Student: What is the target, and where does the binder sit on it?

Tutor: It is a RelE/ParE family toxin of a type II toxin-antitoxin system from the Parcubacteria group, possibly a single domain. The site spans a strand and the helices beside it. All structures and binding effects here come from computation, not experiment.

Student: The target sequence is: MIHYSIHFTKRSEDDAVRLDSSILKRISVAIETKLSVDPVRFGKPLGYSLRYVRTLRIGDWRVLYQISRTTVIILTIRHRREGYGDLS

The starting binder, a nanobody numbered sequentially along its chain, is: QVKLEESGGGSVQTGGSLRLTCAASGRASNILAMGWFRQAPGKEREFVSGINLDDGSTGYADSVKGRFTISRDNAKNTVDLQMNSLKPEDTAIYYCAARFLYGVSRDPGEYNYWGQGTQVTVSS

Computed backbone of the complex, before any changes:
């Protein structure tokens, strides 16, 4: 069983800093229990124009990431689509 | 936005003790774990000890187990490293580090914020 190191980009660090603490904790637990263990199984490819980018869903939030050997690189953390986010 | 400040470094003789303190300020409420790393001249930065700020669980490098103790102080927003029975090979710059993720990590790449470091020198 491989353990994946989790690295944040400056963009995803900025995203994390802006999150409410309770939301960040939920996302952090999900990253640690899912992406550090099996980032292929727990996330989905984002698709066409963002090759090698995967997404993990946590409630209304999405963690976008890439896998590089045994490292998971967290690219950004965002709320689901725009209109849904601030109205929902 | 998170600032980490180390203090307590200095020079001691073999067998001596030092206590390092790391104070977190700024948007520190998003920090879930903190740790200490050290770097001796010509060597890579290595893990020393870490603590999960949620449940208080700790981790130590094998080379410091039984000699070093990491602790947290909720009232002061600080993390301390008590270093006893110091040896010349403990000589290094000691860095405080903090991360968003739950759990102690031995990989410096998983830490999001770093202090400037404090020198610890152990003479024969």
């Amino acid at each position: 069983m491989i353990h994946y190191s989790i690295h944040f980009t400056k963009r995803s660090e900025d995203d994390a800093v802006r999150l409410d603490s309770s939301i960040l904790k939920r996302i952090s637990v999900a990253i640690e229990t899912k992406l550090s263990v099996d980032p292929v199984r727990f996330g989905k490819p984002l698709g066409y124009s963002l090759r090698y980018v995967r997404t993990l869903r946590i409630g209304d939030w999405r963690v976008l990431y890439q896998i590089s050997r045994t490292t998971v690189i967290i690219l950004t953390i965002r709320h689901r689509r725009e209109g849904y986010g601030d109205l929902s | 936005q998170v600032k980490l400040e180390e203090s307590g470094g200095g020079s001691v003789q073999t067998g001596g003790s030092l206590r390092l303190t790391c104070a977190a300020s700024g948007r520190a409420s998003n920090i879930l774990a903190m740790g200490w790393f050290r770097q001796a001249p010509g060597k890579e930065r290595e893990f020393v000890s870490g603590i999960n700020l949620d449940d208080g669980s700790t981790g130590y490098a094998d080379s410091v187990k039984g000699r070093f103790t990491i602790s947290r102080d909720n009232a002061k927003n600080t993390v301390d490293l008590q270093m006893n029975s110091l040896k010349p090979e403990d000589t290094a710059i000691y860095y405080c580090a903090a991360r968003f993720l739950y759990g102690v990590s031995r990989d410096p790449g998983e830490y999001n914020y770093w202090g400037q470091g404090t020198q610890v020198t152990v003479s024969s």

How do they meet?

Tutor: Mostly through the binder's CDR3 loop. Its Phe100 and Leu101 rest on a largely nonpolar patch, Asp107 and Glu110 reach the strand, and Asn112 hydrogen-bonds to target Glu13. In CDR1, Arg27 and Asn30 engage the backbone around target Val17. Each mutant is compared with the reference, the best design so far.

Student: What does serine in place of Gly103 in CDR3 do?

Tutor: It is predicted to improve binding greatly and becomes the reference. Glycine had no stable contact, whereas serine hydrogen-bonds to target Glu32 through both backbone and side chain, its hydroxyl suiting the carboxylate. Binder Leu101 and Tyr102 also engage Glu32. This anchoring apparently outweighs losing the binder's Asp54 salt bridge to target Lys25 and Tyr102's backbone bond to target Ser28.

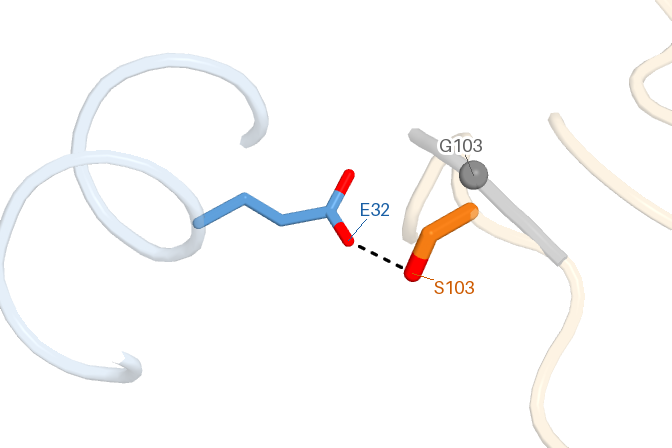
Serine in place of Gly103 beside target Glu32, with the old side chain gray, the new one orange and target residues blue. Only one of the repeated predictions is pictured each time, with dashes for its possible hydrogen bonds; the discussion ignores those that don't recur across predictions.

Student: And lysine in place of Arg27, with tyrosine in place of Gly109 in CDR3?

Tutor: That ranks worse. Lysine lies against target Val17 as arginine did. Glycine only grazed the strand; tyrosine contacts target His7 and Thr71 and adds a backbone bond to His7, while binder Asp107 loses its bond there. Neither replacement can be blamed separately.

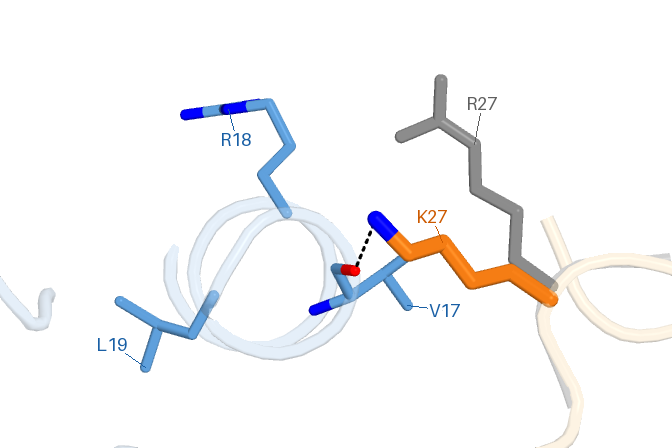
Lysine in place of Arg27, with target Val17, Arg18 and Leu19.

Student: How about leucine in place of Phe100 and tyrosine in place of Leu101?

Tutor: The mutant is far inferior by the score, with no reliable placement on the target. In the reference, Phe100 covers target Phe8, Glu13, Ala16 and Val17, while Leu101 fits against target Ile6, Ser28, Ile31 and Glu32. Shrinking one and enlarging the other may spoil that fit.

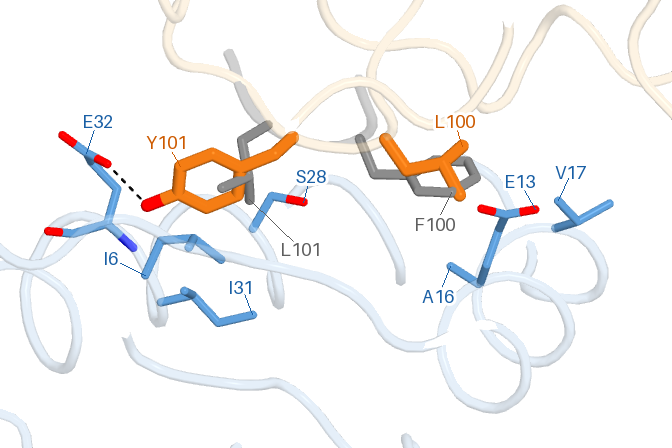
Leucine in place of Phe100 and tyrosine in place of Leu101, with target Ile6, Val17 and Ile31.

Student: What about tryptophan in place of Phe100 and glutamine in place of Leu101?

Tutor: This ranks much worse, and its position is also uncertain. Tryptophan is bulkier, and glutamine would bring a polar amide to the greasy target Ile6 and Ile31. Either could be responsible.

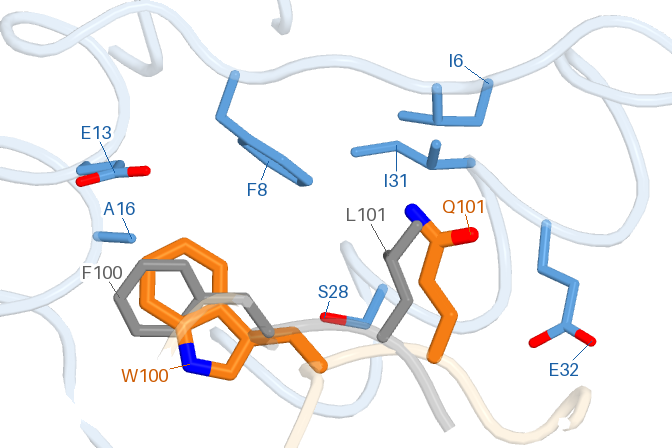
Tryptophan in place of Phe100 and glutamine in place of Leu101, with target Ile6, Phe8 and Ile31.

Student: Suppose we take isoleucine in place of Leu32 in CDR1, and proline in place of Gly109?

Tutor: Together they are predicted to impair binding. Leucine leaned on target Lys25, which isoleucine only brushes. Proline meets target His7, but binder Asp107 loses its bond there, although binder Asp54 regains its salt bridge. Looser packing or a stiffer loop might be the cost.

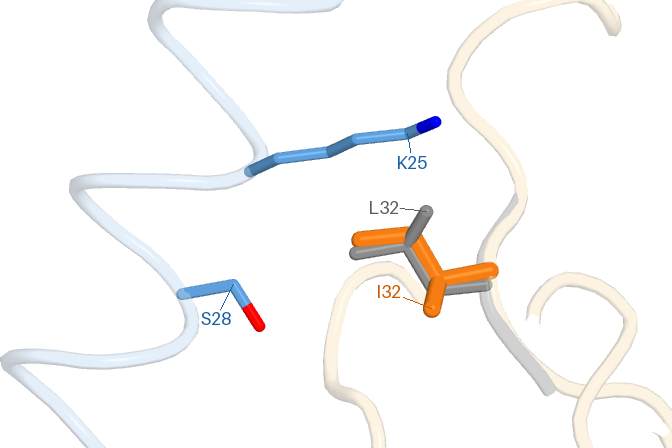
Isoleucine in place of Leu32, near target Lys25 and Ser28.

Student: And phenylalanine in place of Leu101, with isoleucine in place of Ser103?

Tutor: They rank far worse, giving no dependable model of the complex. Isoleucine lacks the hydroxyl that bonded to target Glu32, and a rigid ring may not fit where leucine did.

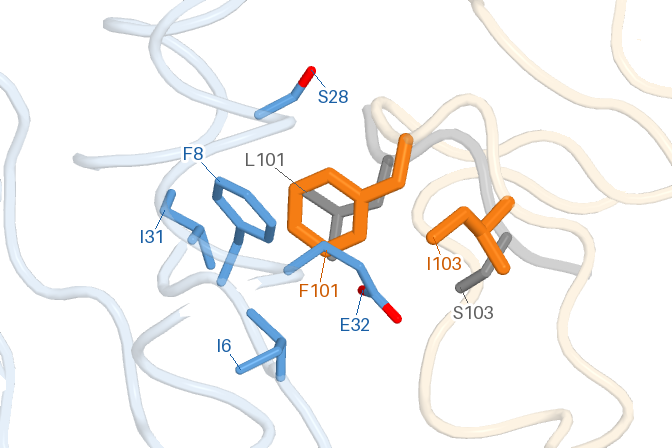
Phenylalanine in place of Leu101 and isoleucine in place of Ser103, with target Ile6, Ile31 and Glu32.

Student: What follows from threonine in place of Asp55 in CDR2, and phenylalanine in place of Tyr102?

Tutor: This mutant is superior by the score, so both replacements enter the reference. Neither residue at 55 holds a contact. Phenylalanine keeps tyrosine's contact with target Val29 and backbone bond to Glu32, and also settles against target Lys25 and Ser28. Binder Asp107 and Glu110 lose some contact with the strand. The less polar ring may suit this helix face, though Thr55 could contribute indirectly.

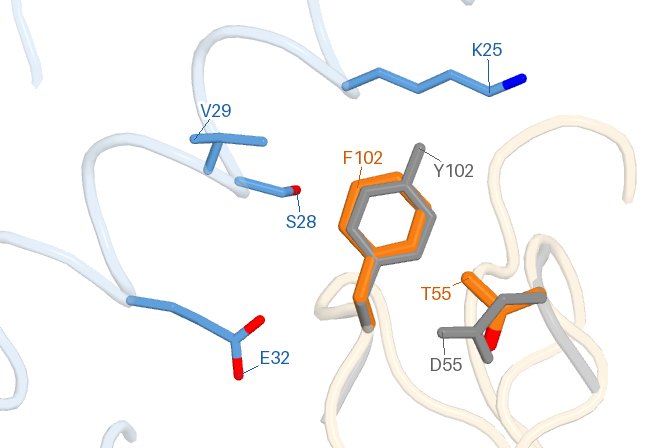
Threonine in place of Asp55 and phenylalanine in place of Tyr102, with target Lys25, Ser28 and Val29.

Student: How does glycine in place of Leu32 fare with leucine in place of Phe100?

Tutor: It ranks worse. Glycine gives up target Lys25, and Leu100 retains target Phe8 and Glu13 but loses Ala16, Val17 and the backbone bond to Ser28. Binder Phe102 also leaves target Val29. Polar contacts gained elsewhere, including salt bridges from binder Asp54 and Arg99, seem unable to offset the lost packing.

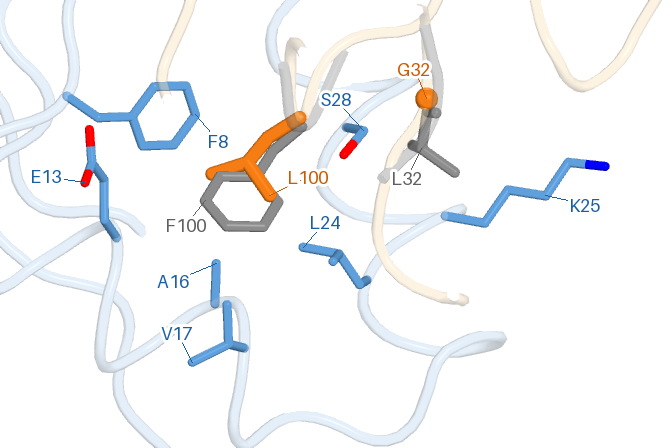
Glycine in place of Leu32 and leucine in place of Phe100, with target Phe8, Val17 and Lys25.

Student: And tyrosine in place of Phe100, with leucine in place of Ser103?

Tutor: These are predicted to impair binding severely. The ring shifts from target Phe8 and Val17 toward Leu24, and the backbone bond to Ser28 goes. Leu103 keeps the backbone bond to target Glu32 but cannot make serine's side-chain bond. Both anchors appear disturbed, despite restored strand contacts.

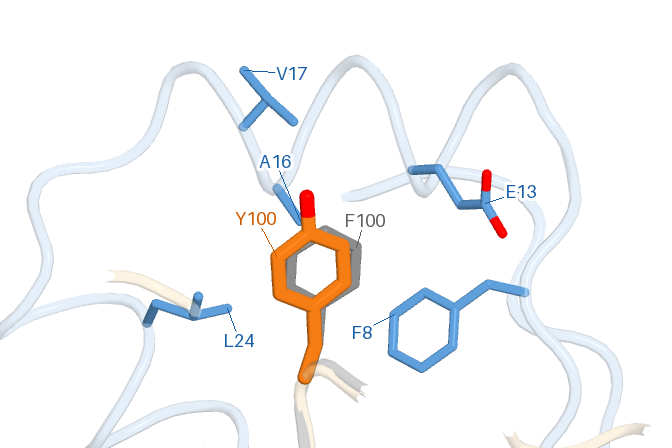
Tyrosine in place of Phe100, with target Phe8, Val17 and Leu24.

Student: What about just isoleucine in place of Arg27?

Tutor: It is inferior by the score. Both side chains rest on target Val17, so the contacts leave this unexplained. Perhaps this position prefers a long, flexible, charged residue.

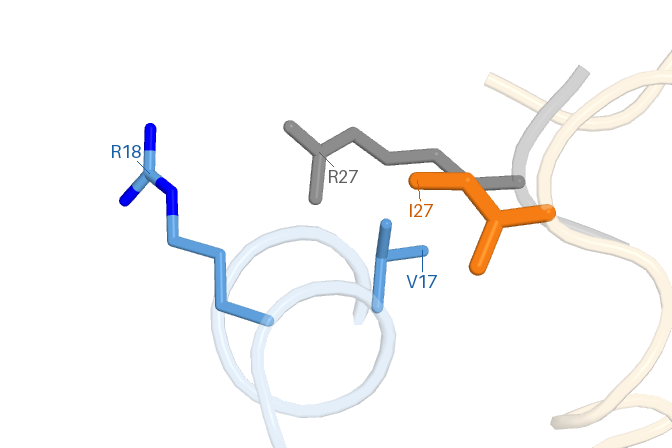
Isoleucine in place of Arg27, beside target Val17 and Arg18.

Student: And leucine in place of Ile31 in CDR1, with serine in place of Asn112?

Tutor: The pair ranks better and is carried forward. Binder position 31 has no lasting target contact either way. Serine touches and hydrogen-bonds to target Glu13 as asparagine did, and binder Glu110 regains contact with target Ile6. A smaller residue may let the loop settle, but the credit cannot be divided.

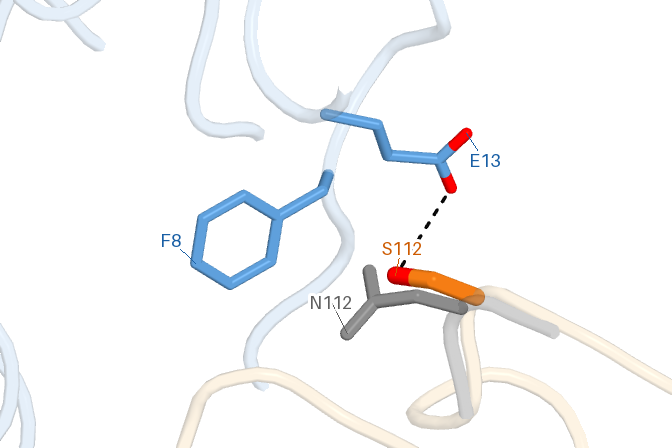
Serine in place of Asn112, with target Phe8 and Glu13.

Student: What happens with arginine in place of Leu32 and aspartate in place of Phe100?

Tutor: They are predicted to impair binding sharply, and no trustworthy arrangement emerges. Aspartate would put a negative charge on the nonpolar patch near target Glu13, and arginine a positive one beside target Lys25, so repulsion and lost packing are both plausible.

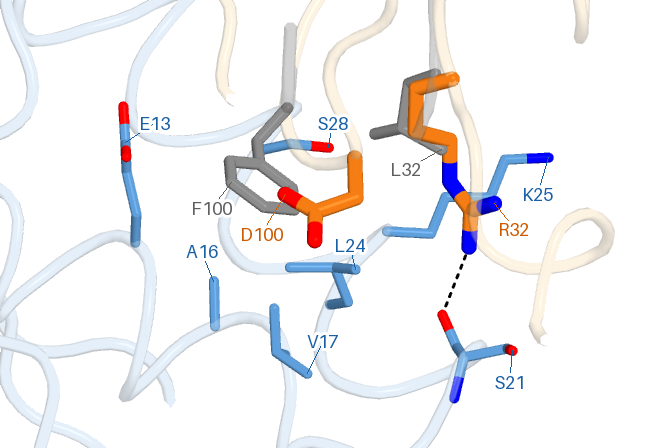
Arginine in place of Leu32 and aspartate in place of Phe100, with target Glu13, Val17 and Lys25.

Student: How about lysine in place of Gly109 and histidine in place of Ser112?

Tutor: That mutant ranks worse. Lysine lies against target His7, while histidine keeps the bond to target Glu13 and reaches Phe8. The backbone bond to target Ser28 moves from binder Phe100 to Phe102, suggesting that the loop shifts.

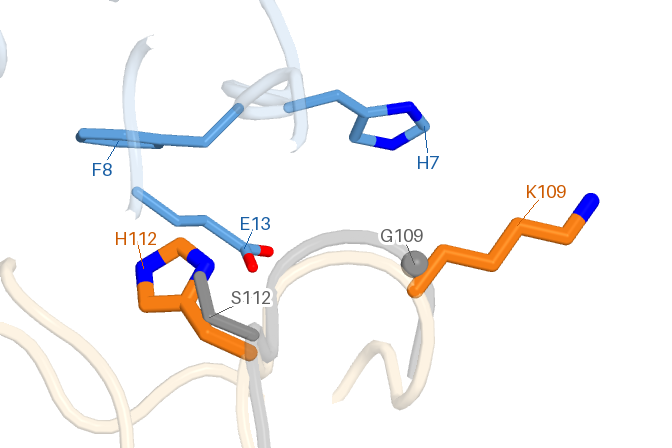
Lysine in place of Gly109 and histidine in place of Ser112, with target His7, Phe8 and Glu13.

Student: And asparagine in place of Ser103, with methionine in place of Ser112?

Tutor: By the score, this is inferior. Asn103 touches target Glu32 but keeps only the backbone bond. Met112 contacts target Phe8 and Glu13 without hydrogen bonding, and the Ser28 bond moves as before. Added packing seems a poor trade for hydroxyls facing glutamates.

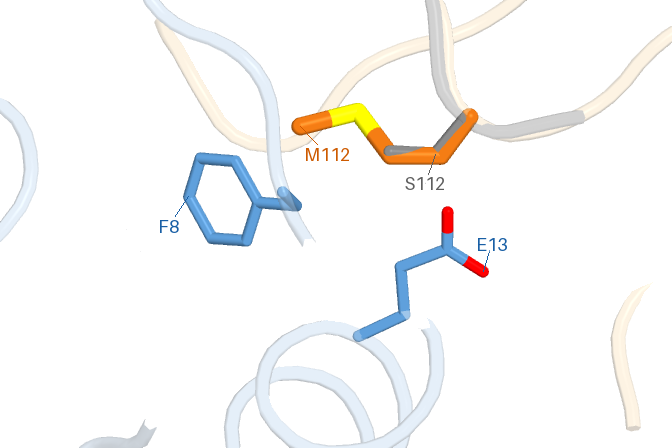
Methionine in place of Ser112, near target Phe8 and Glu13.

Student: What of tyrosine in place of Leu101 and asparagine in place of Ser112?

Tutor: The result ranks far worse, with no credible docking. Earlier references accommodated Asn112, so suspicion falls on tyrosine, probably a poor fit for leucine's niche among target Ile6, Phe8 and Ile31.

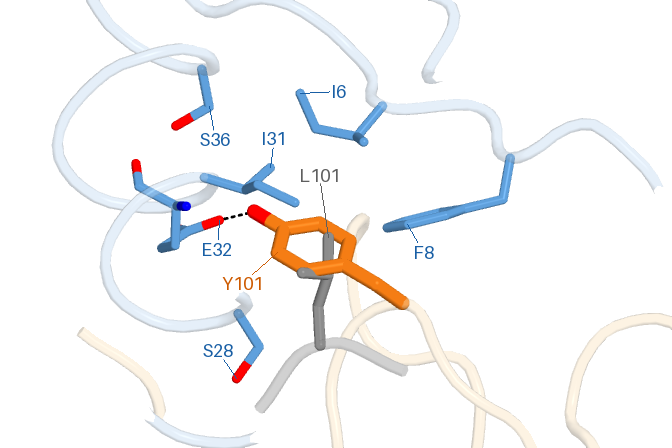
Tyrosine in place of Leu101, with target Ile6, Phe8 and Ile31.

Student: And lysine in place of Arg27 by itself?

Tutor: It ranks about level, so the reference stays. In this reference, arginine bonds to the backbone of target Val17 but sits near the like-charged Arg18. Lysine loses both features, which may cancel, and still touches Val17.

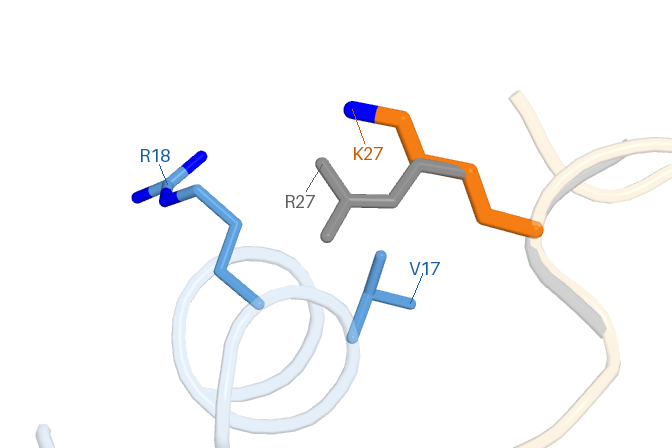
Lysine in place of Arg27, beside target Val17 and Arg18.

Student: What does tryptophan in place of Gly109 do?

Tutor: Predicted binding is essentially unchanged, and glycine stays. Tryptophan turns a glancing contact into packing and hydrogen bonds with target His7. There is evidently room for bulk, but extra contacts need not bring a gain.

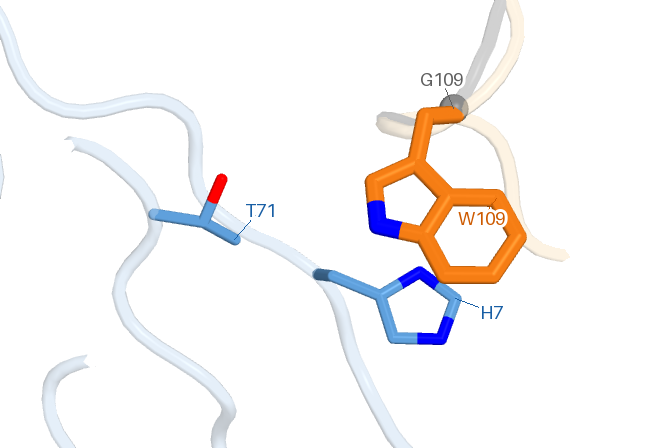
Tryptophan in place of Gly109, with target His7 and Thr71.

Student: How about tryptophan in place of Arg99 in CDR3, and tyrosine in place of Phe102?

Tutor: They are predicted to impair binding. Arginine only skimmed target Glu32; tryptophan reaches target Ile6, which binder Glu110 stops packing against. Tyr102 loses contact with target Ser28. That fits a preference for phenylalanine, though tryptophan may share the blame.

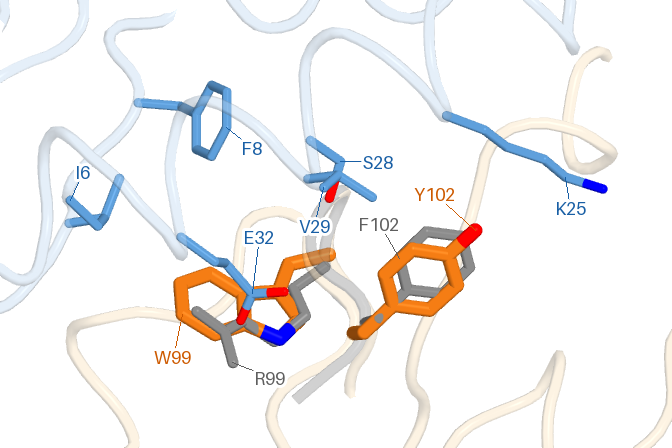
Tryptophan in place of Arg99 and tyrosine in place of Phe102, with target Ile6, Ser28 and Glu32.

Student: And glutamate in place of Gly109, with arginine in place of Ser112?

Tutor: This is markedly inferior by the score. Arginine forms a salt bridge with target Glu13, and binder Tyr113 bonds there too, while Glu109 hardly reaches target His7. But binder Glu110 loses its packing and backbone bond with target Ile6, and the Ser28 bond moves to binder Phe102. The loop may be pulled off the strand.

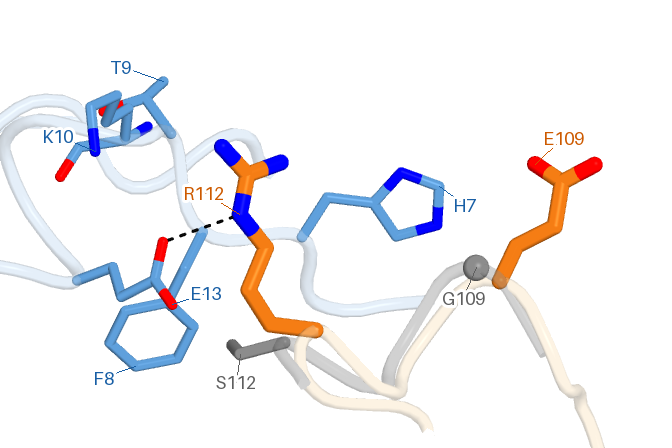
Glutamate in place of Gly109 and arginine in place of Ser112, with target His7, Lys10 and Glu13.

Student: Which design comes out best overall?

Tutor: The one carrying Leu31, Thr55, Phe102, Ser103 and Ser112. It ranks far better than the start, with a confidently predicted interface. Its sequence is: QVKLEESGGGSVQTGGSLRLTCAASGRASNLLAMGWFRQAPGKEREFVSGINLDTGSTGYADSVKGRFTISRDNAKNTVDLQMNSLKPEDTAIYYCAARFLFSVSRDPGEYSYWGQGTQVTVSS

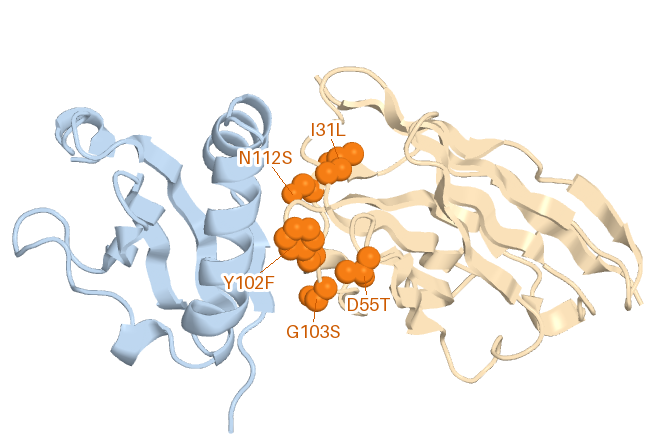
The final complex, with the target pale blue, the binder pale orange and side chains that differ from the start as orange spheres.

Student: So what does this target want from a binder?

Tutor: The predictions favor a nonpolar CDR3 core: Phe100 over target Phe8, Ala16 and Val17, Leu101 against target Ile6 and Ile31, and Phe102 along target Lys25 to Val29. Small hydroxyl side chains at binder 103 and 112 suit target Glu32 and Glu13, with the clearest evidence for Ser103. Binder Glu110 holds the strand, while CDR1 contributes Asn30, Leu32 and arginine or lysine at 27. Glycine suffices at 109.

They disfavor resizing or adding polarity at binder 100 and 101, and larger residues at 103 and 112, though those replacements all came in pairs. Above all, they discourage trading the core's fit for extra salt bridges.